Q: The target is a YozE SAM-like fold from Sphingobium, with this sequence: MEHAGPAQFAAGKKPPFGQWLIEQDKRTGAIGDLAKHARADRAFPRNGGVKDVWKRLNSIQVESEIYDAMEEAELDYLAL

The starting antibody Fv, numbered sequentially along each chain, is: VH: QVQLKESGPGLVAPSQSLSITCTVSGFFRRRSRINWVRQPPEKGLEWLGMIEYDGSTSYNSALKSRLSITKDNSKSQVFLKMNSLQTDDTARYYCAMQNRYIPLAYWGQGTLVTVSA VL: NIMMTQSPSSLAVSAGEKVTMSCKSSQSLYDEDDDDDALAWYQQKPGQSPKLLIYWTSDRNSGVPDRFTGSGSGTDFTLTINSVQTEDLAVYYCHQSLSGSTFGGGTKLEIK

Modelled complex:
Amino acid sequence: MEHAGPAQFAAGKKPPFGQWLIEQDKRTGAIGDLAKHARADRAFPRNGGVKDVWKRLNSIQVESEIYDAMEEAELDYLAL
Amino acid sequence: QVQLKESGPGLVAPSQSLSITCTVSGFFRRRSRINWVRQPPEKGLEWLGMIEYDGSTSYNSALKSRLSITKDNSKSQVFLKMNSLQTDDTARYYCAMQNRYIPLAYWGQGTLVTVSA
Amino acid sequence: NIMMTQSPSSLAVSAGEKVTMSCKSSQSLYDEDDDDDALAWYQQKPGQSPKLLIYWTSDRNSGVPDRFTGSGSGTDFTLTINSVQTEDLAVYYCHQSLSGSTFGGGTKLEIK
């Protein structure tokens, strides 16, 4: 199994989803664009889980591409 | 912004079929579901069914034999067909969008369908 | 098929009073994948489309005042309005989205 990009995490110690997401800003494509959006957002829940990020994205009515990117990011995060 | 608008016939004779179109702008491609919900005058909300982006459908079991939900992704349109209308099918018909973590947050204004001779 | 039962069917209160309404499902609404209950509350004011108030049992949708509070788990859920305002006149529906979709029969709130 290939370890794509990020450093390995110890079992049960991966960072909160919000923190992990803002660190994806160097990726090309949809997830990288989402991460850049998240870094620019002062109110982004950096210590929040997946649900907290969805609540933030809903509250600011982001475009559909951002919603799609969030679903991709969620799957990548779960695969860690 | 996600916006939904229903377009339907207004008046339909008994025993005929109903066709309503939901036009969606700004919808998500992957996990967005378009739901159909109706509300008879002065009564509650009744879920009819839904269609996923990939075309998979689910229906209210009590109405399943009369319902068909289809779509045209290239036009961002979802279609509701209901057969064998009777007067108690008179209702306001809504389309509403559900996504991964946000249930029906976006609703159209609804279209009134009256079933009368 | 999951049945949803709301009570009371209607109630009337004075502005400023606390209101509690109940929603019960015929089976657990716990969603294993999301580790939460797939229960939402909608407000429908006269002549308007339904408006999402609360989802995942207790999460307020954007723009919903904090006087609206959702709680419960499993099969028993509650919507509370801590200090009712005159603009809260509406029918309130609970809604499950775990398996298909089912609305409760609604609770009509009137303000004296």

A: Every structure and binding effect here is computed by a prediction model, not measured.

Q: In the first trial, would heavy R100Q/Y106K hurt the binder's grip?

A: No, predicted binding holds steady, so the starting design remains the parent. In CDR-H3, heavy R100 lies against target W54 and E71 and forms a salt bridge with E74, which neutral glutamine only grazes. Position 106 makes no steady contact either way. The pose shifts, and new light-chain contacts with target K51, K55 and N58 may compensate.

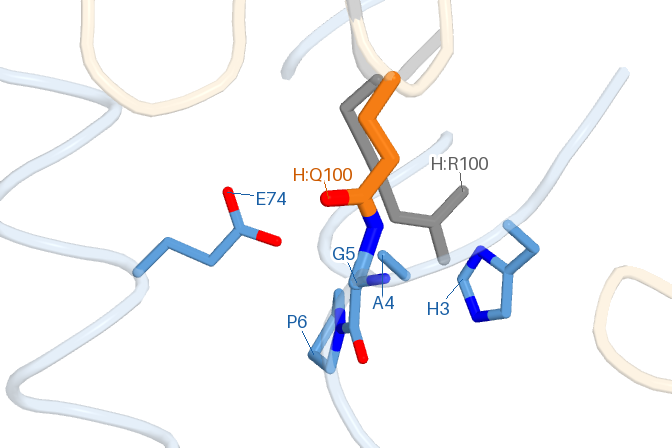
Heavy R100Q near target E74 and residues H3 to P6, with the old binder overlaid on the new pose (old side chain gray, new orange, target blue). Throughout, dashed lines are the polar contacts of just the one model drawn; the text goes by what most predictions agree on, which may be fewer bonds.

Q: Categorise heavy F28G/I102L: affinity-enhancing, affinity-reducing or affinity-neutral?

A: Affinity-neutral in the model, and the parent stays. Glycine removes the CDR-H1 ring resting on target S64 and Y67, while leucine scarcely reaches target N58, where isoleucine packs. New light-chain hydrogen bonds to target K51, N58 and Q61 perhaps offset these losses.

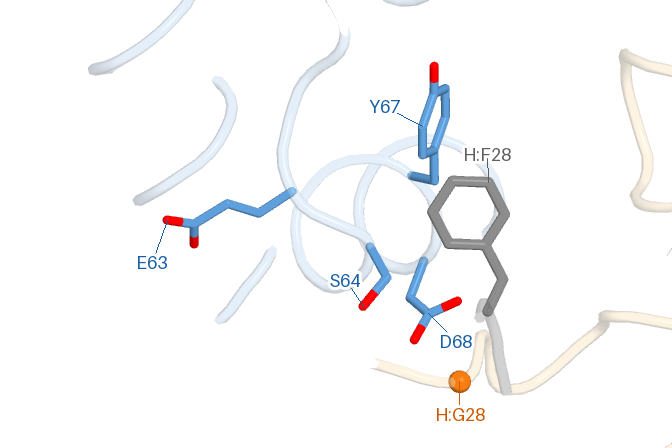
Heavy F28G with target E63, S64, Y67 and D68.

Q: Does heavy I102Y with light S62T make the binder stick better?

A: No, predicted binding is worse, and the pair is dropped. In the parent, heavy I102 meets target N58, and light S62 in CDR-L2 meets target S59. Both replacements are bulkier, so crowding is possible, but the variant has no reliable pose to show it.

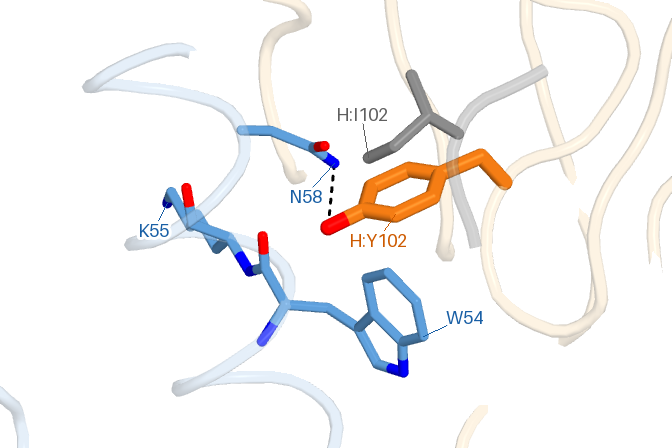
Heavy I102Y with target W54, K55 and N58.

Q: Summarise the binding consequence of heavy R31Y/Y101F.

A: Enhanced binding is predicted, making this the new parent. Heavy R31 lies against target E71, whereas tyrosine's broad ring covers both E71 and E74. Heavy F101 keeps the contacts with target V50, K51 and W54, a largely nonpolar patch that seems not to need a hydroxyl. Elsewhere, heavy F27 reaches target Y67, and heavy R29 touches E71 and pairs with D68. Neither mutation can be credited alone.

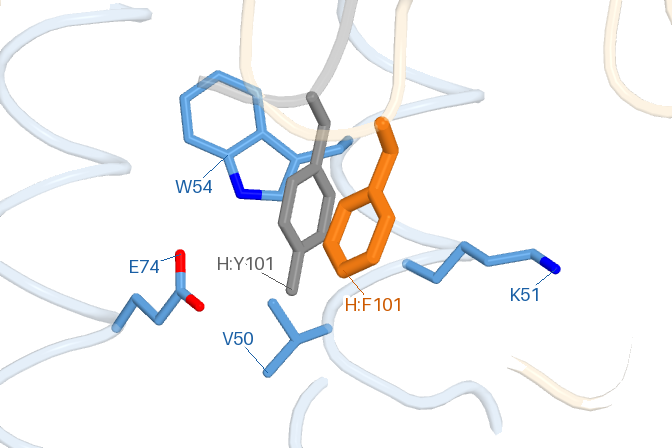
Heavy Y101F with target V50, K51, W54 and E74.

Q: Would heavy R100Q with light D36W weaken the grip?

A: Yes, predicted binding falls sharply, so the parent stands. The mutations remove the charges behind salt bridges from heavy R100 to target E74 and from light D36, in CDR-L1, to target K51 and K55. No dependable pose emerges. R100Q was tolerated earlier, which casts suspicion on D36W or the combined loss, though that was a different parent.

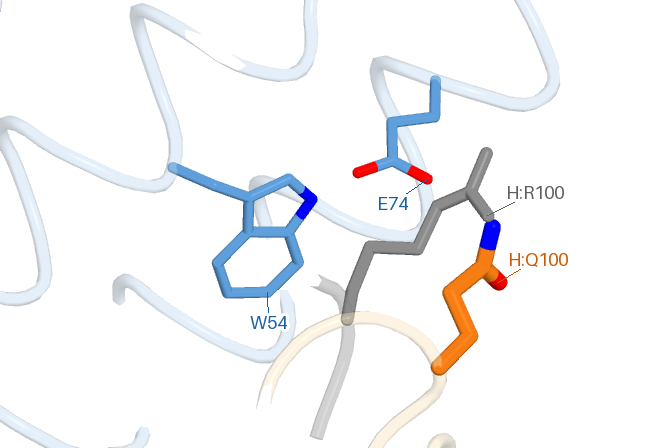
Heavy R100Q with target W54 and E74.

Q: How would you categorise heavy R29G/R30I?

A: Affinity-enhancing by prediction, and both are carried forward. Glycine gives up the salt bridge to target D68 and only brushes E71. Heavy I30 keeps arginine's contact with target L75, a natural partner for a hydrophobic side chain, and adds packing and a backbone hydrogen bond to E71. Heavy F27 also gains target D68. Glycine's flexibility may let the loop settle closer.

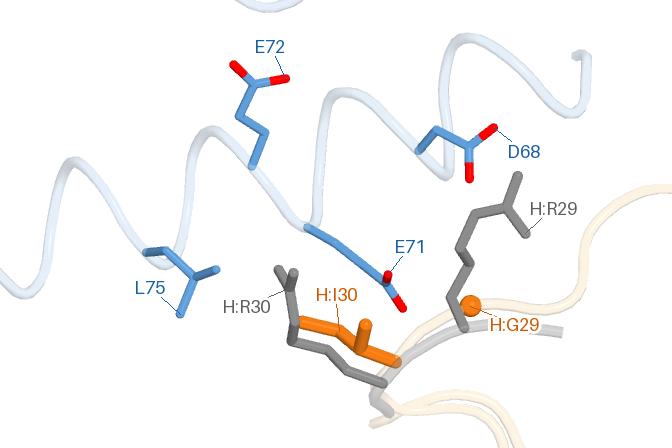
Heavy R29G/R30I with target D68, E71, E72 and L75.

Q: Does heavy F27L with light D59N improve binding?

A: No, it is predicted to be far worse, and neither is kept. The parent's heavy F27 spans target S64, Y67, D68 and E71 along a helix, and light D59 forms a salt bridge with target K55. Losing the ring or the charge could matter, but without a trustworthy pose the cause stays open.

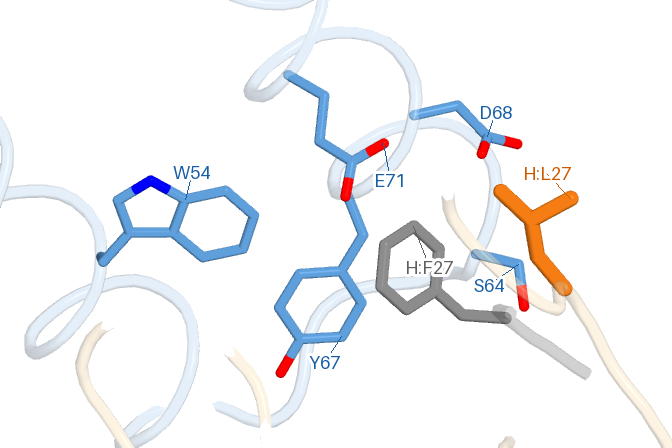
Heavy F27L overlaid on the earlier design's pose, with target W54, S64, Y67, D68 and E71.

Q: What is the consequence of heavy G29D with light S62N?

A: Greatly reduced binding in the model, leaving the parent unchanged. Aspartate puts a negative charge against target E71, and heavy F27 loses its hold on D68 and E71, suggesting that repulsion disturbs the loop. Light S62 hydrogen-bonds to the backbone of target S59 and contacts Q61, whereas asparagine merely skims S59. Both may contribute.

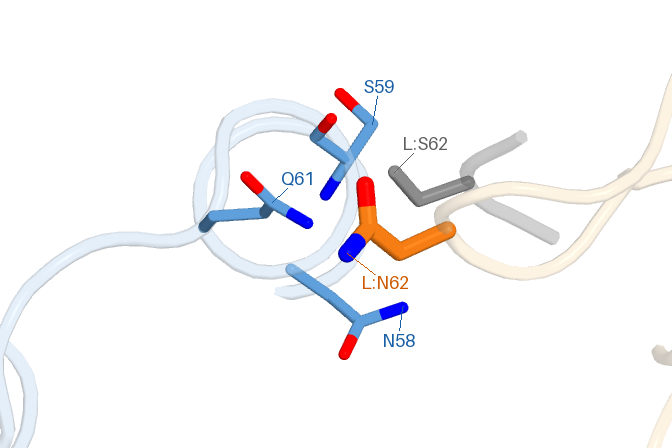
Light S62N with target N58, S59 and Q61.

Q: Would heavy F27Y/S58A hurt the grip?

A: No, it improves predicted binding and becomes the parent. Heavy Y27 retains the ring's contacts and adds a hydrogen bond to target E71, a good acceptor for its hydroxyl. Heavy Y31 gains packing on target W54 and trades its backbone bond to E71 for a hydrogen bond to E74, while heavy Y106 bonds to target Y67. Position 58, in CDR-H2, makes no lasting contact before or after, so tyrosine is the likelier contributor.

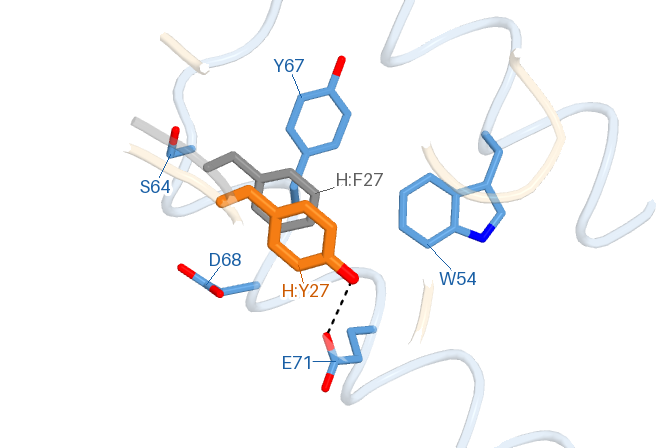
Heavy F27Y with target W54, S64, Y67, D68 and E71.

Q: Which category fits heavy Y27F/N99H?

A: Affinity-neutral, as modelled, so the parent is retained. Phenylalanine keeps the packing but loses the hydrogen bonds to target S64 and E71. Heavy H99 touches target W54, as asparagine does, and forms its own hydrogen bond to E71, possibly standing in for the missing hydroxyl.

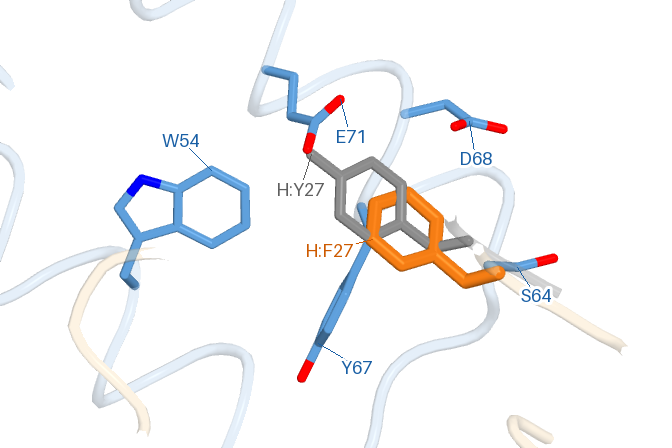
Heavy Y27F with target W54, S64, Y67, D68 and E71.

Q: Does heavy G26D with light W56Y make it stick better?

A: No, predicted binding weakens, and both are discarded. Aspartate hydrogen-bonds to target S64, which glycine hardly reaches, but heavy Y27 loses its backbone bond there and heavy Y31 loses its bond to target E74. Light Y56 still rests on target K51, with a smaller ring than tryptophan. The new bonding apparently fails to cover the losses.

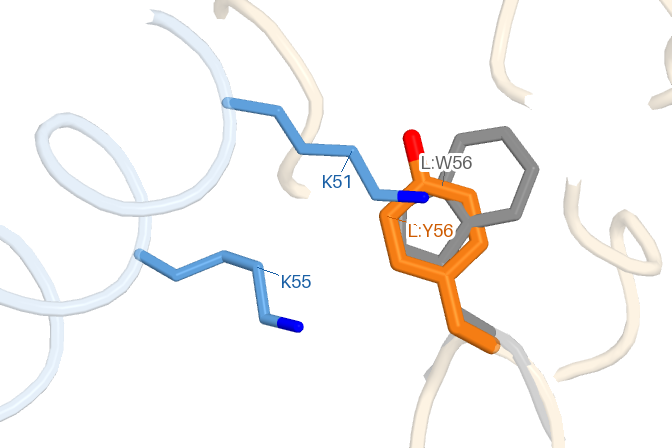
Light W56Y with target K51 and K55.

Q: Summarise the effect of heavy G26N with light S62A.

A: Essentially unaltered binding is expected, and the parent stays. Heavy N26 makes a backbone hydrogen bond to target S64 as heavy Y27 lets go of it. Light A62 cannot make serine's bond to target S59, yet still fits against S59 and Q61. Small size may matter more there than the hydroxyl.

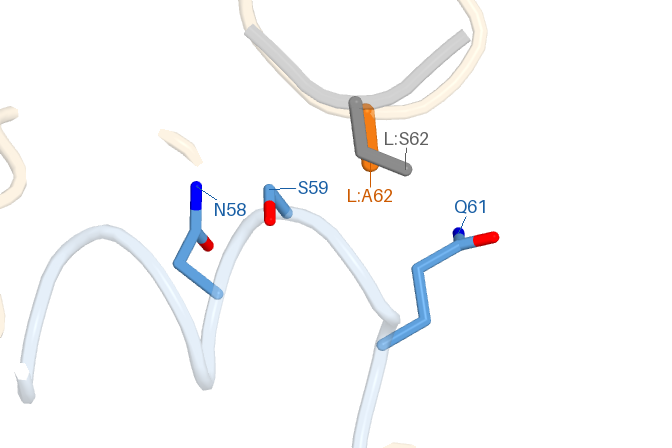
Light S62A with target N58, S59 and Q61.

Q: Would heavy G29R/R100G loosen the grip?

A: Yes, severely in the prediction, so neither is adopted. Glycine at 100 removes the side chain that covers target W54 and pairs with E74, while arginine at 29 restores bulk beside target E71. With no credible pose, their effects cannot be separated.

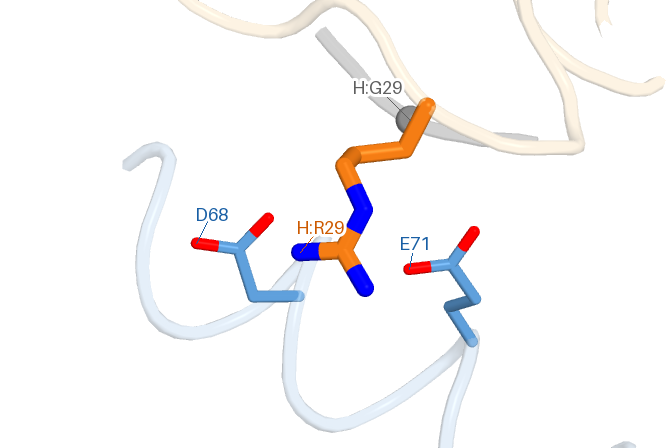
Heavy G29R with target D68 and E71.

Q: Categorise heavy Y27V/F101Y.

A: Strongly affinity-reducing, the model says, and the parent holds. Valine reaches only target S64, losing tyrosine's contacts with Y67, D68 and E71. Heavy Y101 meets the same target V50, K51 and W54 as phenylalanine, so the missing ring at 27 is the more plausible cause.

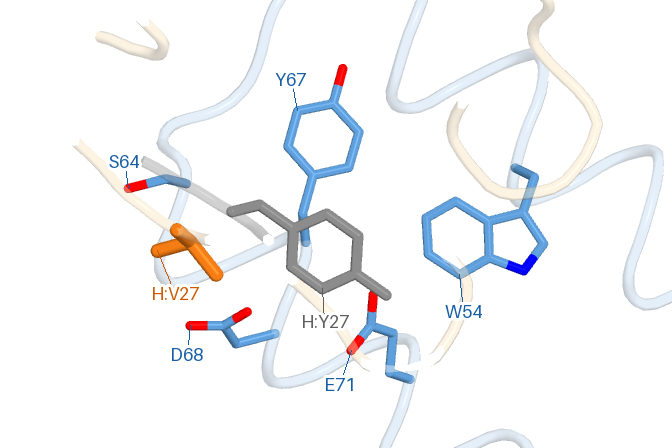
Heavy Y27V with target W54, S64, Y67, D68 and E71.

Q: Does heavy G29L/N99G strengthen binding?

A: No, predicted binding is much worse, and the pair is set aside. Leucine adds bulk near target E71, and glycine removes the heavy N99 side chain that lies against target W54. The pose is too uncertain to explain the drop.

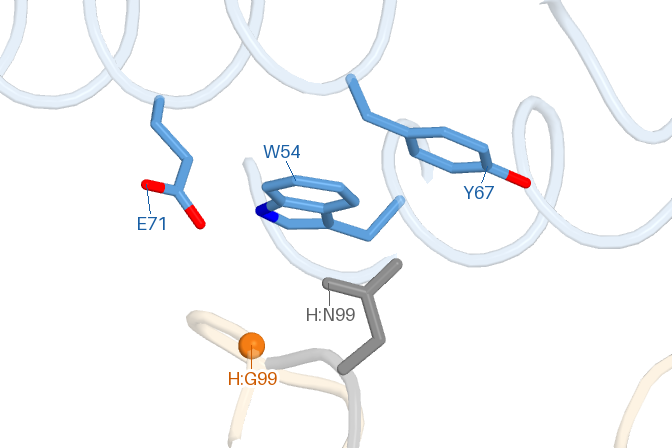
Heavy N99G with target W54, Y67 and E71.

Q: What follows from heavy G29T with light W56F?

A: Sharply reduced predicted binding, so the parent remains. Threonine gains packing and a hydrogen bond at target E71, and light F56 touches target K55 as well as tryptophan's partner K51. However, hydrogen bonds to target S64, Y67 and S59 disappear. Local gains may come at the expense of the wider fit.

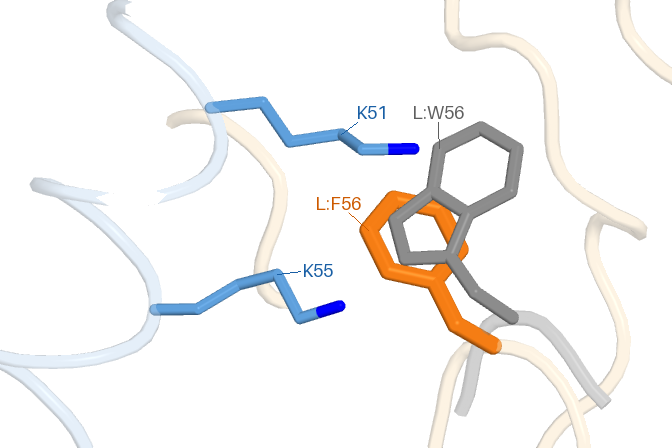
Light W56F with target K51 and K55.

Q: Which design comes out best overall?

A: The one carrying heavy F27Y/R29G/R30I/R31Y/S58A/Y101F and the original light chain. It has a confidently modelled interface and is predicted to bind far better than the start: VH: QVQLKESGPGLVAPSQSLSITCTVSGYFGIYSRINWVRQPPEKGLEWLGMIEYDGSTAYNSALKSRLSITKDNSKSQVFLKMNSLQTDDTARYYCAMQNRFIPLAYWGQGTLVTVSA VL: NIMMTQSPSSLAVSAGEKVTMSCKSSQSLYDEDDDDDALAWYQQKPGQSPKLLIYWTSDRNSGVPDRFTGSGSGTDFTLTINSVQTEDLAVYYCHQSLSGSTFGGGTKLEIK

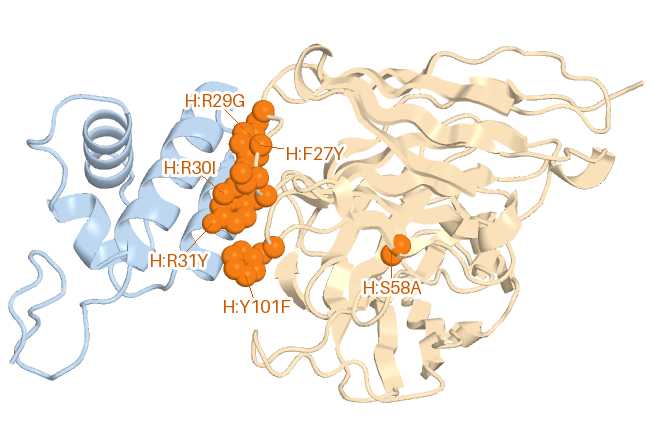
The final complex, target pale blue and binder pale orange, with side chains that differ from the start as orange spheres.

Q: What does this target want from a binder?

A: The predictions favor an aromatic ring at heavy 27, along the target helix from S64 to E71, with hydrophobic heavy I30 against target L75 and heavy Y31 across W54, E71 and E74. An aromatic at heavy 101 covers target V50, K51 and W54. Complementary charges flank it: heavy R100 for target E74, and light D36 and D59 for target K51 and K55. The predictions also favor keeping glycine at heavy 29, tryptophan at light 56 and a small residue at light 62.

Avoid aliphatic replacements at heavy 27, an acidic side chain beside target E71, added bulk at heavy 29, and stripping heavy 99 or 100 to glycine. Because every trial pairs two mutations, these preferences for single positions remain inferences.